Designing a minibinder against a Nostoc sigma-70 domain protein

Our target is an RNA polymerase sigma-70 domain-containing protein from Nostoc.

The target sequence is: MCLKFSRLKPVQREVLILRFGLLDNQERSLDQIGEKLNVSRERVRQIQQQAMTALRRQQPSIEQYLTS

The starting minibinder is: DDSPESEKDVLAIIKFGSEIIEELAKEDDEAANEIIKKAFKALLKIAKQPSPEAVEYLKEIMKKFKGRENLTEVYEEIVKEIEEVEKKVENSQ

Structure prediction before any mutation:
């Protein structure tokens, strides 16, 4: 079965997983994620925002269309 | 808690985490069950802020796993954690 969050790019998924500790219960700061991914803190923030926007777009439009 | 998000963002993250949990739950796998436990605990931390909608959504997700034998112990632990989050939501008013 296809994951519903599969519309997120791999880096977007990884930033969210690391930010909130979704696989290891270890949340991380933007700086820590930037260090791990070798990008700036601001770039991590932008990636997280893009991921959040994608998640919000997926939920209201698609679920409403399919379920009602 | 170092980065409270807006209520919409909290709900979106919880839905994202729940989809990871649903995918992991398709495996009858001890490693997957450990990850599911950690994922639920992480989502409960995200719901620490007074967010009745986030708590209600977590309850809905838990219902999907209510009958899953391989997740029973994790399930009972998470139910207790949700009850504690509900107390904190009540107290923050």
């Amino acid at each position: 079965m296809c994951l519903k969050f599969s519309r997120l790019k791999p880096v977007q998924r990884e930033v969210l997983i690391l930010r909130f500790g979704l696989l290891d219960n270890q949340e991380r700061s933007l700086d820590q994620i930037g260090e791990k991914l070798n990008v700036s803190r601001e770039r991590v923030r932008q990636i997280q925002q893009q991921a959040m926007t994608a998640l919000r777009r997926q939920q209201p439009s698609i679920e409403q269309y399919l379920t009602s | 808690d170092d980065s409270p998000e807006s209520e919409k963002d909290v709900l979106a993250i919880i839905k994202f985490g729940s989809e990871i949990i649903e995918e992991l739950a398709k495996e009858d796998d001890e490693a997957a069950n450990e990850i599911i436990k950690k994922a639920f605990k992480a989502l409960l931390k995200i719901a620490k802020q007074p967010s009745p909608e986030a708590v209600e959504y977590l309850k809905e997700i838990m219902k999907k796993f209510k009958g899953r034998e391989n997740l029973t112990e994790v399930y009972e632990e998470i139910v207790k954690e949700i009850e504690e989050v509900e107390k904190k939501v009540e107290n923050s008013q």

Nothing here is measured in a lab: every structure and every outcome is a computed prediction.

Round one makes two substitutions in the binder, Ala12Gln/Ala39Tyr. Ala12, on helix 1, rests against the target's Leu55, and Ala39, on helix 2, just grazes the target's Leu22. The pair is predicted to bind more weakly, so the starting design remains the current lead. Gln12 adds a hydrogen bond to target Gln59 and Tyr39 packs against Leu22, but the binder's Glu5 and Ala42 lose their contacts. The larger side chains may disturb the fit around them.

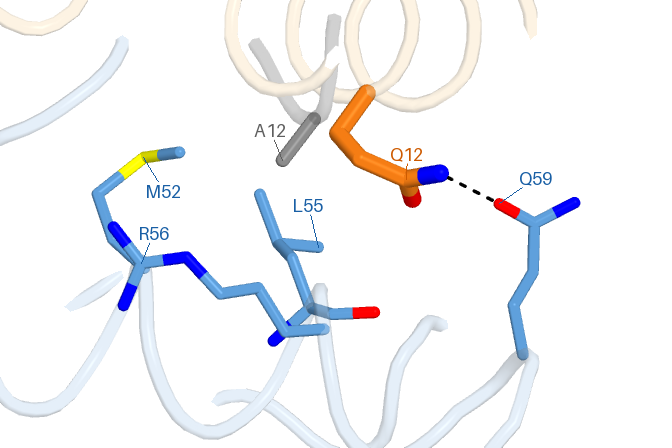
Ala12Gln beside target Met52, Leu55, Arg56 and Gln59, with the old side chain in gray, the new one in orange and target residues in blue. Dashes in these pictures mark polar contacts in a single prediction; some don't hold up in repeat predictions, and the text doesn't count them.

Round two tries Phe16Val/Ile20Tyr/Glu23Ala/Lys38Arg. On helix 1, Phe16 sits among the target's Phe5, Leu8, Arg13, Leu16, Ile17, Leu22 and Leu55, Ile20 shares part of that patch, and Glu23 has no steady partner. Lys38, on helix 2, lies against target Asp24 and Asn25. The modelled interaction gets far weaker, and we discard the set. The binder can no longer be placed reliably. Shrinking Phe16 inside such a hydrophobic pocket is a plausible cause, though we cannot separate the four changes.

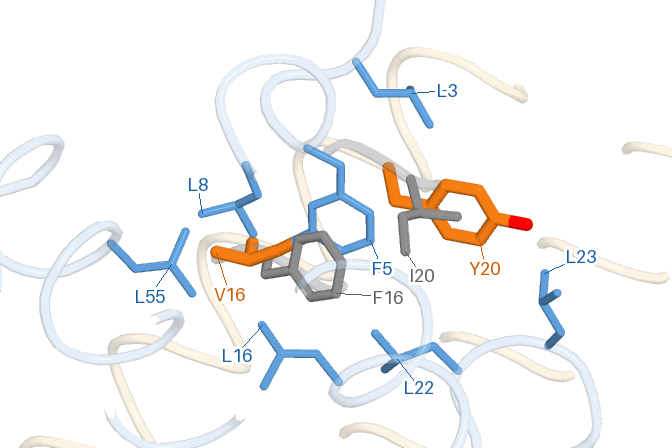
Phe16Val/Ile20Tyr with target residues including Phe5, Leu8, Leu16, Leu22 and Leu55.

In round three we have Lys8Arg/Leu11Phe/Ala54Pro/Glu60Asp. Lys8 and Leu11, on helix 1, only brush target Arg56 and Gln59 respectively, while Ala54 and Glu60, on helix 3, make no lasting contact. This design is predicted to bind more tightly and becomes the current lead. Phe11 packs against target Ile62, Tyr65 and Leu66, Arg8 forms a salt bridge with target Glu63, and Asp60 hydrogen-bonds to Tyr65. The binder's unchanged Tyr57 joins in as well. Although two older contacts are lost, the interface spreads over a second hydrophobic patch, which probably explains the gain.

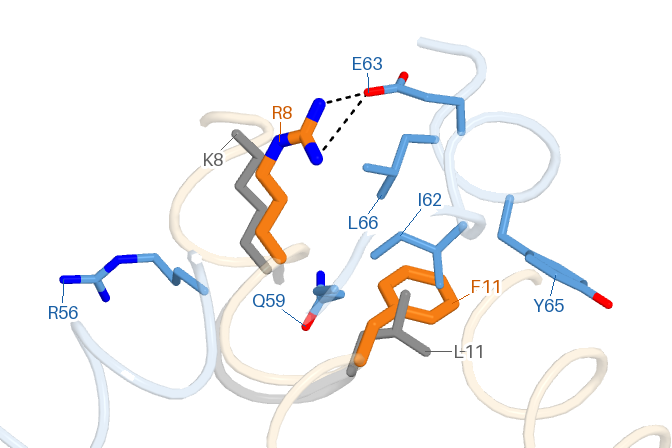
Lys8Arg/Leu11Phe with target Arg56, Gln59, Ile62, Glu63, Tyr65 and Leu66.

Round four brings Glu7Val/Ile13Met/Ile35Val/Glu53Asp. Ile13, on helix 1, contacts target Phe20 and Met52, and Ile35, on helix 2, contacts target Leu23. Glu7 and Glu53 skim the target's Leu66 and Tyr65. Together these are expected to hurt badly, and none is kept. There is no dependable model of the complex to inspect, but reshaping two packed isoleucines at once may spoil the fit.

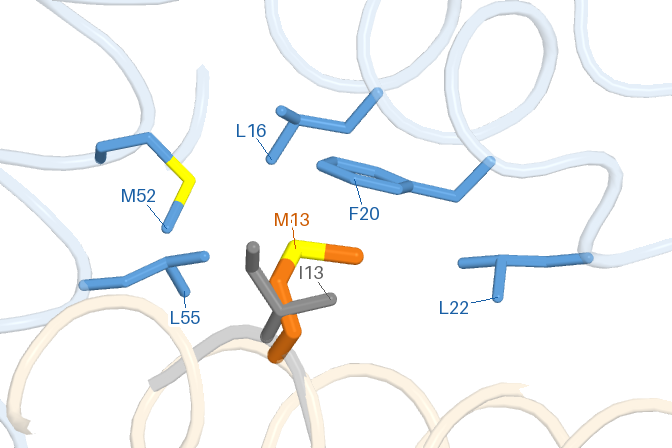
Ile13Met among target Leu16, Phe20, Leu22, Met52 and Leu55.

Round five is Phe16Tyr/Ile20Glu/Glu23Asp/Lys45Arg. Phe16 fills its pocket, Ile20 covers target Ile17 and Leu22, and Glu23 grazes target Cys2 and Phe5. Lys45, on helix 2, hydrogen-bonds to target Asn25 and pairs with target Glu27. Predicted binding is much weaker, so the current lead stands. No clear binding arrangement emerges. A likely reason is that a hydroxyl and a carboxylate are both costly to bury against a greasy surface.

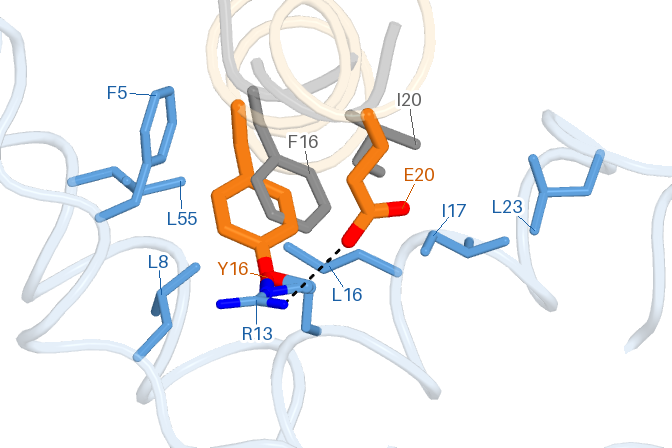
Phe16Tyr/Ile20Glu with target residues including Leu8, Arg13, Leu16 and Ile17.

For round six, consider Asp2Leu/Glu53Gly. Asp2, in the binder's opening loop, has no regular contact, and Glu53, on helix 3, only just reaches target Tyr65. The modelled interaction gets stronger, and we carry both forward. The new residues do little directly, with Leu2 brushing target Phe20 and Gly53 brushing Tyr65. Elsewhere, the binder's Glu56 and Asp60 now pack against Tyr65, and its Ala42 gains a backbone hydrogen bond to target Asn25, while a few other contacts go. The benefit may come from a small shift in how the binder sits.

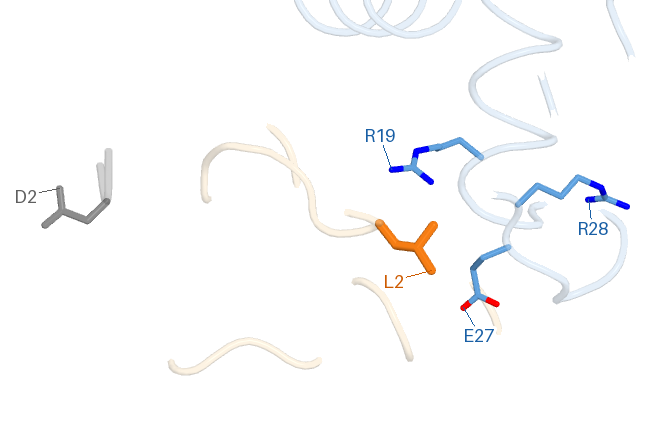
Asp2Leu near target Arg19, Glu27 and Arg28, with the old binder laid onto the new pose.

Round seven combines Glu7Ile/Phe11Leu/Ile20Ser/Ala42Pro. Glu7 leans on target Leu66, Phe11 covers the patch around target Tyr65, and Ile20 and Ala42 both meet target Leu22. The variant is predicted to bind far more weakly and is dropped. With its placement uncertain, we can only reason from chemistry: leucine and serine offer less hydrophobic surface than the residues they replace, and proline could distort helix 2.

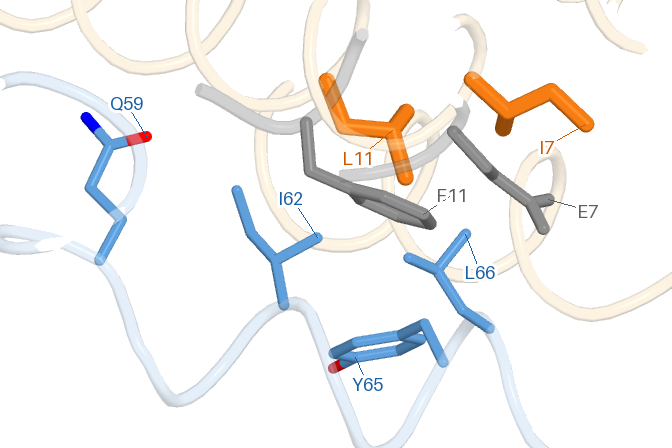
Glu7Ile/Phe11Leu facing target Gln59, Ile62, Tyr65 and Leu66.

Round eight tests Glu5Ile/Glu23Asp, in the opening loop and helix 1. Neither glutamate touches the target consistently. The modelled interaction is about unchanged, and we keep the current lead. Ile5 does find target Phe20, while Asp23 stays free. Perhaps a contact from a loop adds little when the binder's Ile13 and Ile46 already meet that ring.

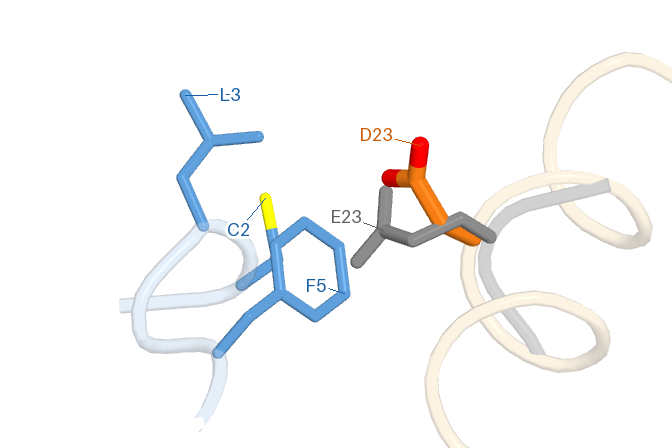
Glu23Asp near target Cys2, Leu3 and Phe5.

Round nine introduces Asp1Ser/Arg8Glu/Lys38Asn/Ile78Val. Arg8 now rests on target Ile62, and Lys38 on target Asp24 and Asn25. Asp1, at the chain's tip, and Ile78, on helix 4, have no steady partners. The set is expected neither to help nor to hurt, and is not adopted. Asn38 adds a hydrogen bond to the backbone of target Leu23, whereas Glu8 merely grazes target Arg56 and Gln59. Gains and losses may be cancelling.

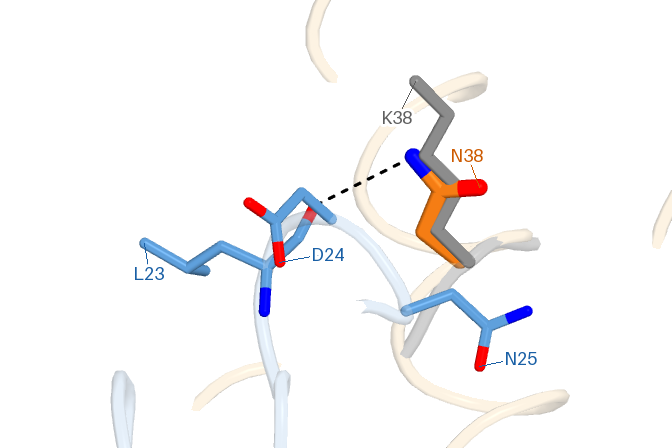
Lys38Asn beside target Leu23, Asp24 and Asn25.

In round ten the substitutions are Phe16Arg/Ile35Val/Ala39Ser/Leu43Asn. Phe16 occupies its pocket, Ile35 meets target Leu23, and Ala39 and Leu43, also on helix 2, lightly touch target Leu22. The modelled interaction weakens sharply, and the current lead stays. Val35 still reaches Leu23 and Ser39 hydrogen-bonds to the Leu22 backbone, but Arg16 retains only a faint touch on target Leu55. Losing the packing in that pocket looks like the main cost, although it is not tested alone.

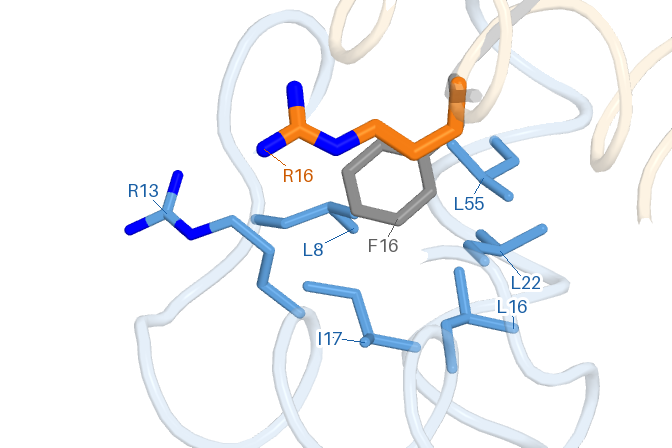
Phe16Arg with target Leu8, Arg13, Leu16, Ile17, Leu22 and Leu55.

Round eleven changes helix 1 with Ile13Arg/Leu24Met. Ile13 lies against target Phe20 and Met52, and Leu24 hardly reaches target Leu23. Here the design is predicted to bind much more weakly, so we leave it behind. We get no trustworthy picture of its contacts, but a long, charged arginine seems poorly suited to those two nonpolar partners.

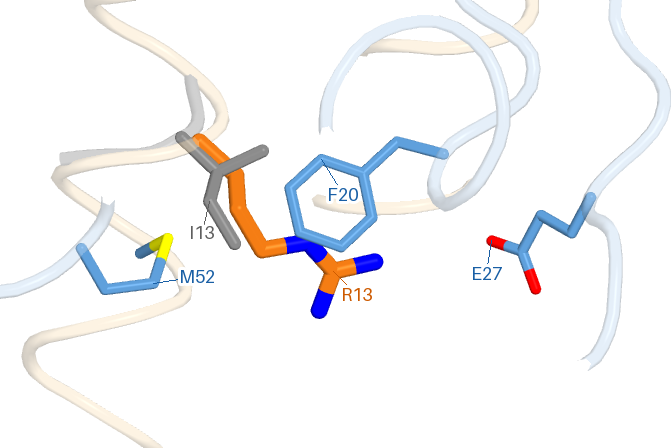
Ile13Arg near target Phe20, Glu27 and Met52.

Round twelve moves to helix 2 with Lys38Met/Ala42Leu. Both positions face one target loop, Lys38 at its Asp24 and Asn25, and Ala42 at its Leu22 and Asn25. The pair is expected to hurt a great deal and is rejected. Met38 keeps only glancing contacts, Leu42 presses on target Gly21 and Asn25, and the binder's Lys45 loses both hydrogen bonds to Asn25. The bulkier leucine may be pushing the loop out of reach.

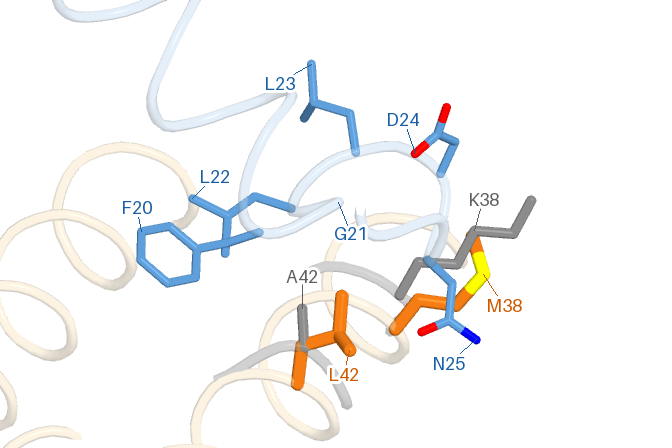
Lys38Met/Ala42Leu along the target stretch from Phe20 to Asn25.

Round thirteen gives us Glu7Lys/Ile46Met. Glu7 contacts target Leu66, and Ile46, on helix 2, contacts target Phe20. Predicted binding stays about level, so neither is taken up. Each new residue keeps the same partner, with a few contacts traded elsewhere. This suggests that charge matters little at position 7 and that position 46 accepts another hydrophobic side chain of similar size.

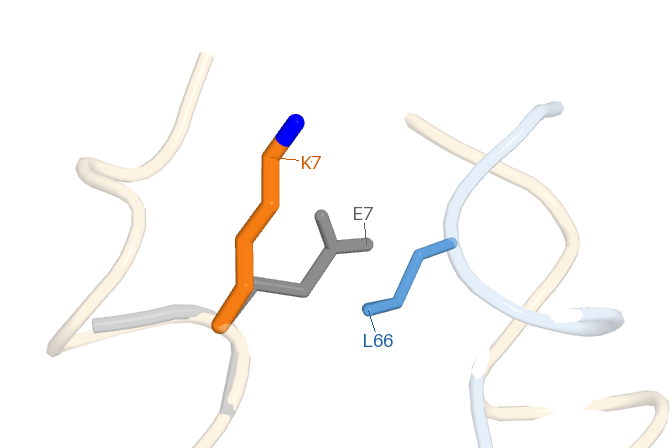
Glu7Lys next to target Leu66.

Round fourteen pairs a loop position with one on helix 2, as Glu5Thr/Lys45Arg. Glu5 has no stable contact, while Lys45 holds target Asn25 and Glu27. The modelled interaction hardly moves, and the current lead is retained. Arg45 preserves the salt bridge and a hydrogen bond to Asn25, and reaches the backbone of target Phe20. Arginine apparently does lysine's job, which makes it an unlikely culprit in round five.

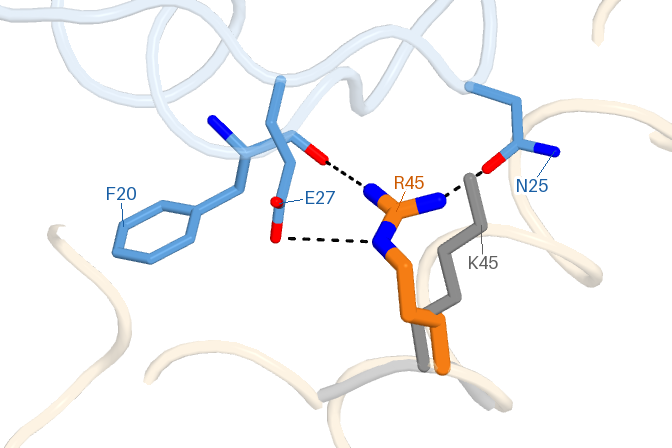
Lys45Arg with target Phe20, Asn25 and Glu27.

Round fifteen is Asp9Tyr/Ala39Ile. Asp9, on helix 1, touches target Met52 and forms a salt bridge with target Arg56, and Ala39 skims target Leu22. The result is predicted to bind far more weakly and is set aside. Tyr9 contacts both old partners but cannot pair charges, and a new bridge from the binder's Glu5 to Arg56 does not rescue the design. Ile39 meets target Leu23 as two contacts with target Asn25 disappear. The lost charge, crowding at the loop, or both could be responsible.

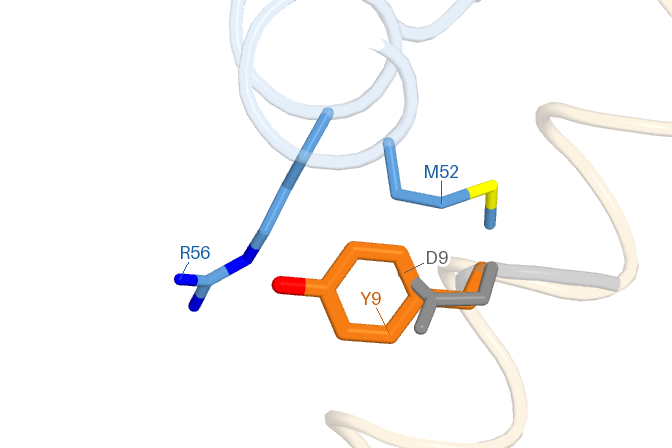
Asp9Tyr beside target Met52 and Arg56.

In round sixteen we try Glu7Asp/Lys41Arg. Glu7 rests on target Leu66, and Lys41, on helix 2, brushes target Asn25. These are expected to make little difference, and we do not keep them. Arg41 remains peripheral, and the shorter Asp7 lets go of Leu66, so that contact is probably dispensable.

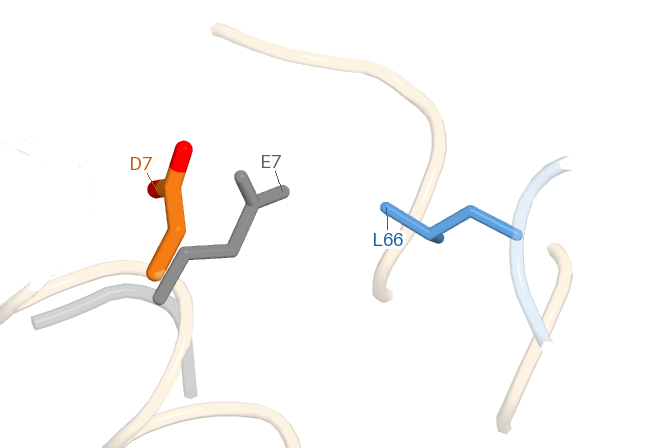
Glu7Asp with target Leu66.

Round seventeen tests Lys38Asn/Ala39Ser. Lys38 lies along target Asp24 and Asn25, with Ala39 just touching target Leu22. The modelled interaction is much as before, leaving the current lead in place. Asn38 keeps both partners, and Ser39 hydrogen-bonds to the Leu22 backbone. A small serine seems to fit, but its new bond may only repay the cost of shedding water.

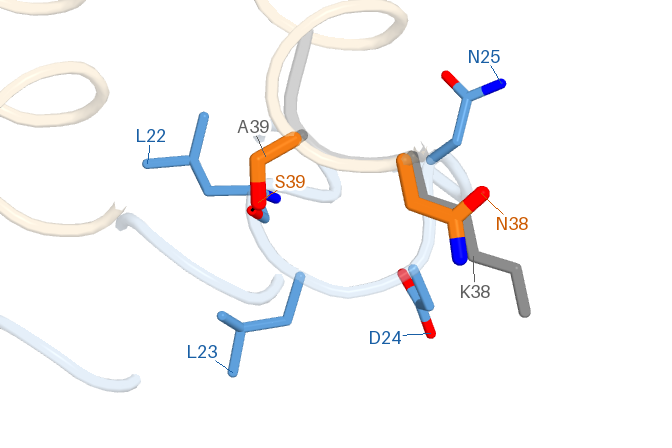
Lys38Asn/Ala39Ser facing target Leu22, Leu23, Asp24 and Asn25.

Round eighteen makes Asp1Ser/Lys38Asn. Asp1 has no steady partner, and Lys38 again starts against target Asp24 and Asn25. This design is predicted to bind more tightly and takes over as the current lead. Asn38 keeps those contacts and adds the hydrogen bond to the backbone of target Leu23, while Ser1 stays unengaged. That bond is a tempting explanation, but Lys38Asn brings no net gain in rounds nine and seventeen, so the credit belongs to the pair. In round nine, Arg8Glu or Ile78Val may be masking the benefit.

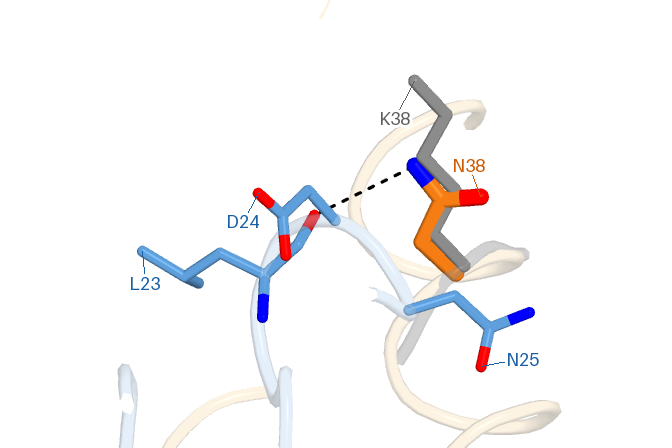
Lys38Asn with target Leu23, Asp24 and Asn25.

That design is the best overall, and it is predicted to bind far more tightly than the start. It carries Asp1Ser/Asp2Leu/Lys8Arg/Leu11Phe/Lys38Asn/Glu53Gly/Ala54Pro/Glu60Asp, and its interface is modelled with confidence.

Its sequence is: SLSPESERDVFAIIKFGSEIIEELAKEDDEAANEIIKNAFKALLKIAKQPSPGPVEYLKDIMKKFKGRENLTEVYEEIVKEIEEVEKKVENSQ

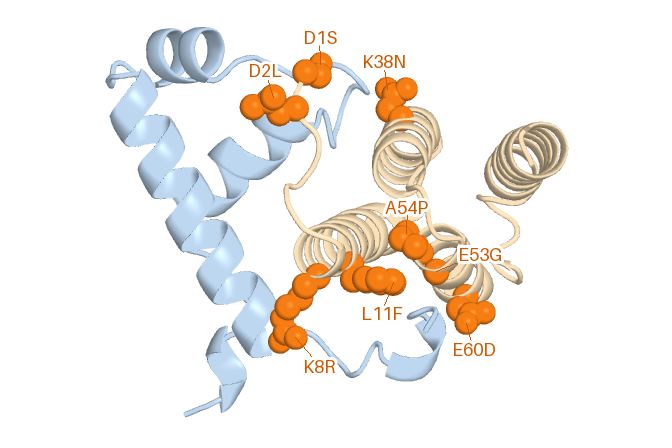
The whole final complex, with the target in pale blue, the binder in pale orange and side chains that differ from the start as orange spheres.

So what does this target want? Since substitutions always come in groups here, each preference is an inference. The predictions favor a hydrophobic face on binder helix 1, with Phe16 in the leucine-rich pocket, Ile13 against target Phe20 and Met52, Ile20 against target Ile17 and Leu22, and a small Ala12 over target Leu55. They also favor reaching the target's Ile62, Tyr65 and Leu66 with an aromatic Phe11, supported at Tyr65 by Glu56, Tyr57 and Asp60 from binder helix 3.

Along binder helix 2, they favor hydrophobic residues at 35 and 46, small ones at 39 and 42, and, in the right company, asparagine at 38. Two charge pairs look worth keeping: binder Asp9 with target Arg56, and lysine or arginine at binder position 45 with target Glu27. Binder positions 5, 7 and 41 appear more forgiving. What the predictions disfavor is putting smaller, polar or charged side chains on the hydrophobic face, giving up the acid at position 9, and placing bulk or proline where helix 2 meets the target's loop.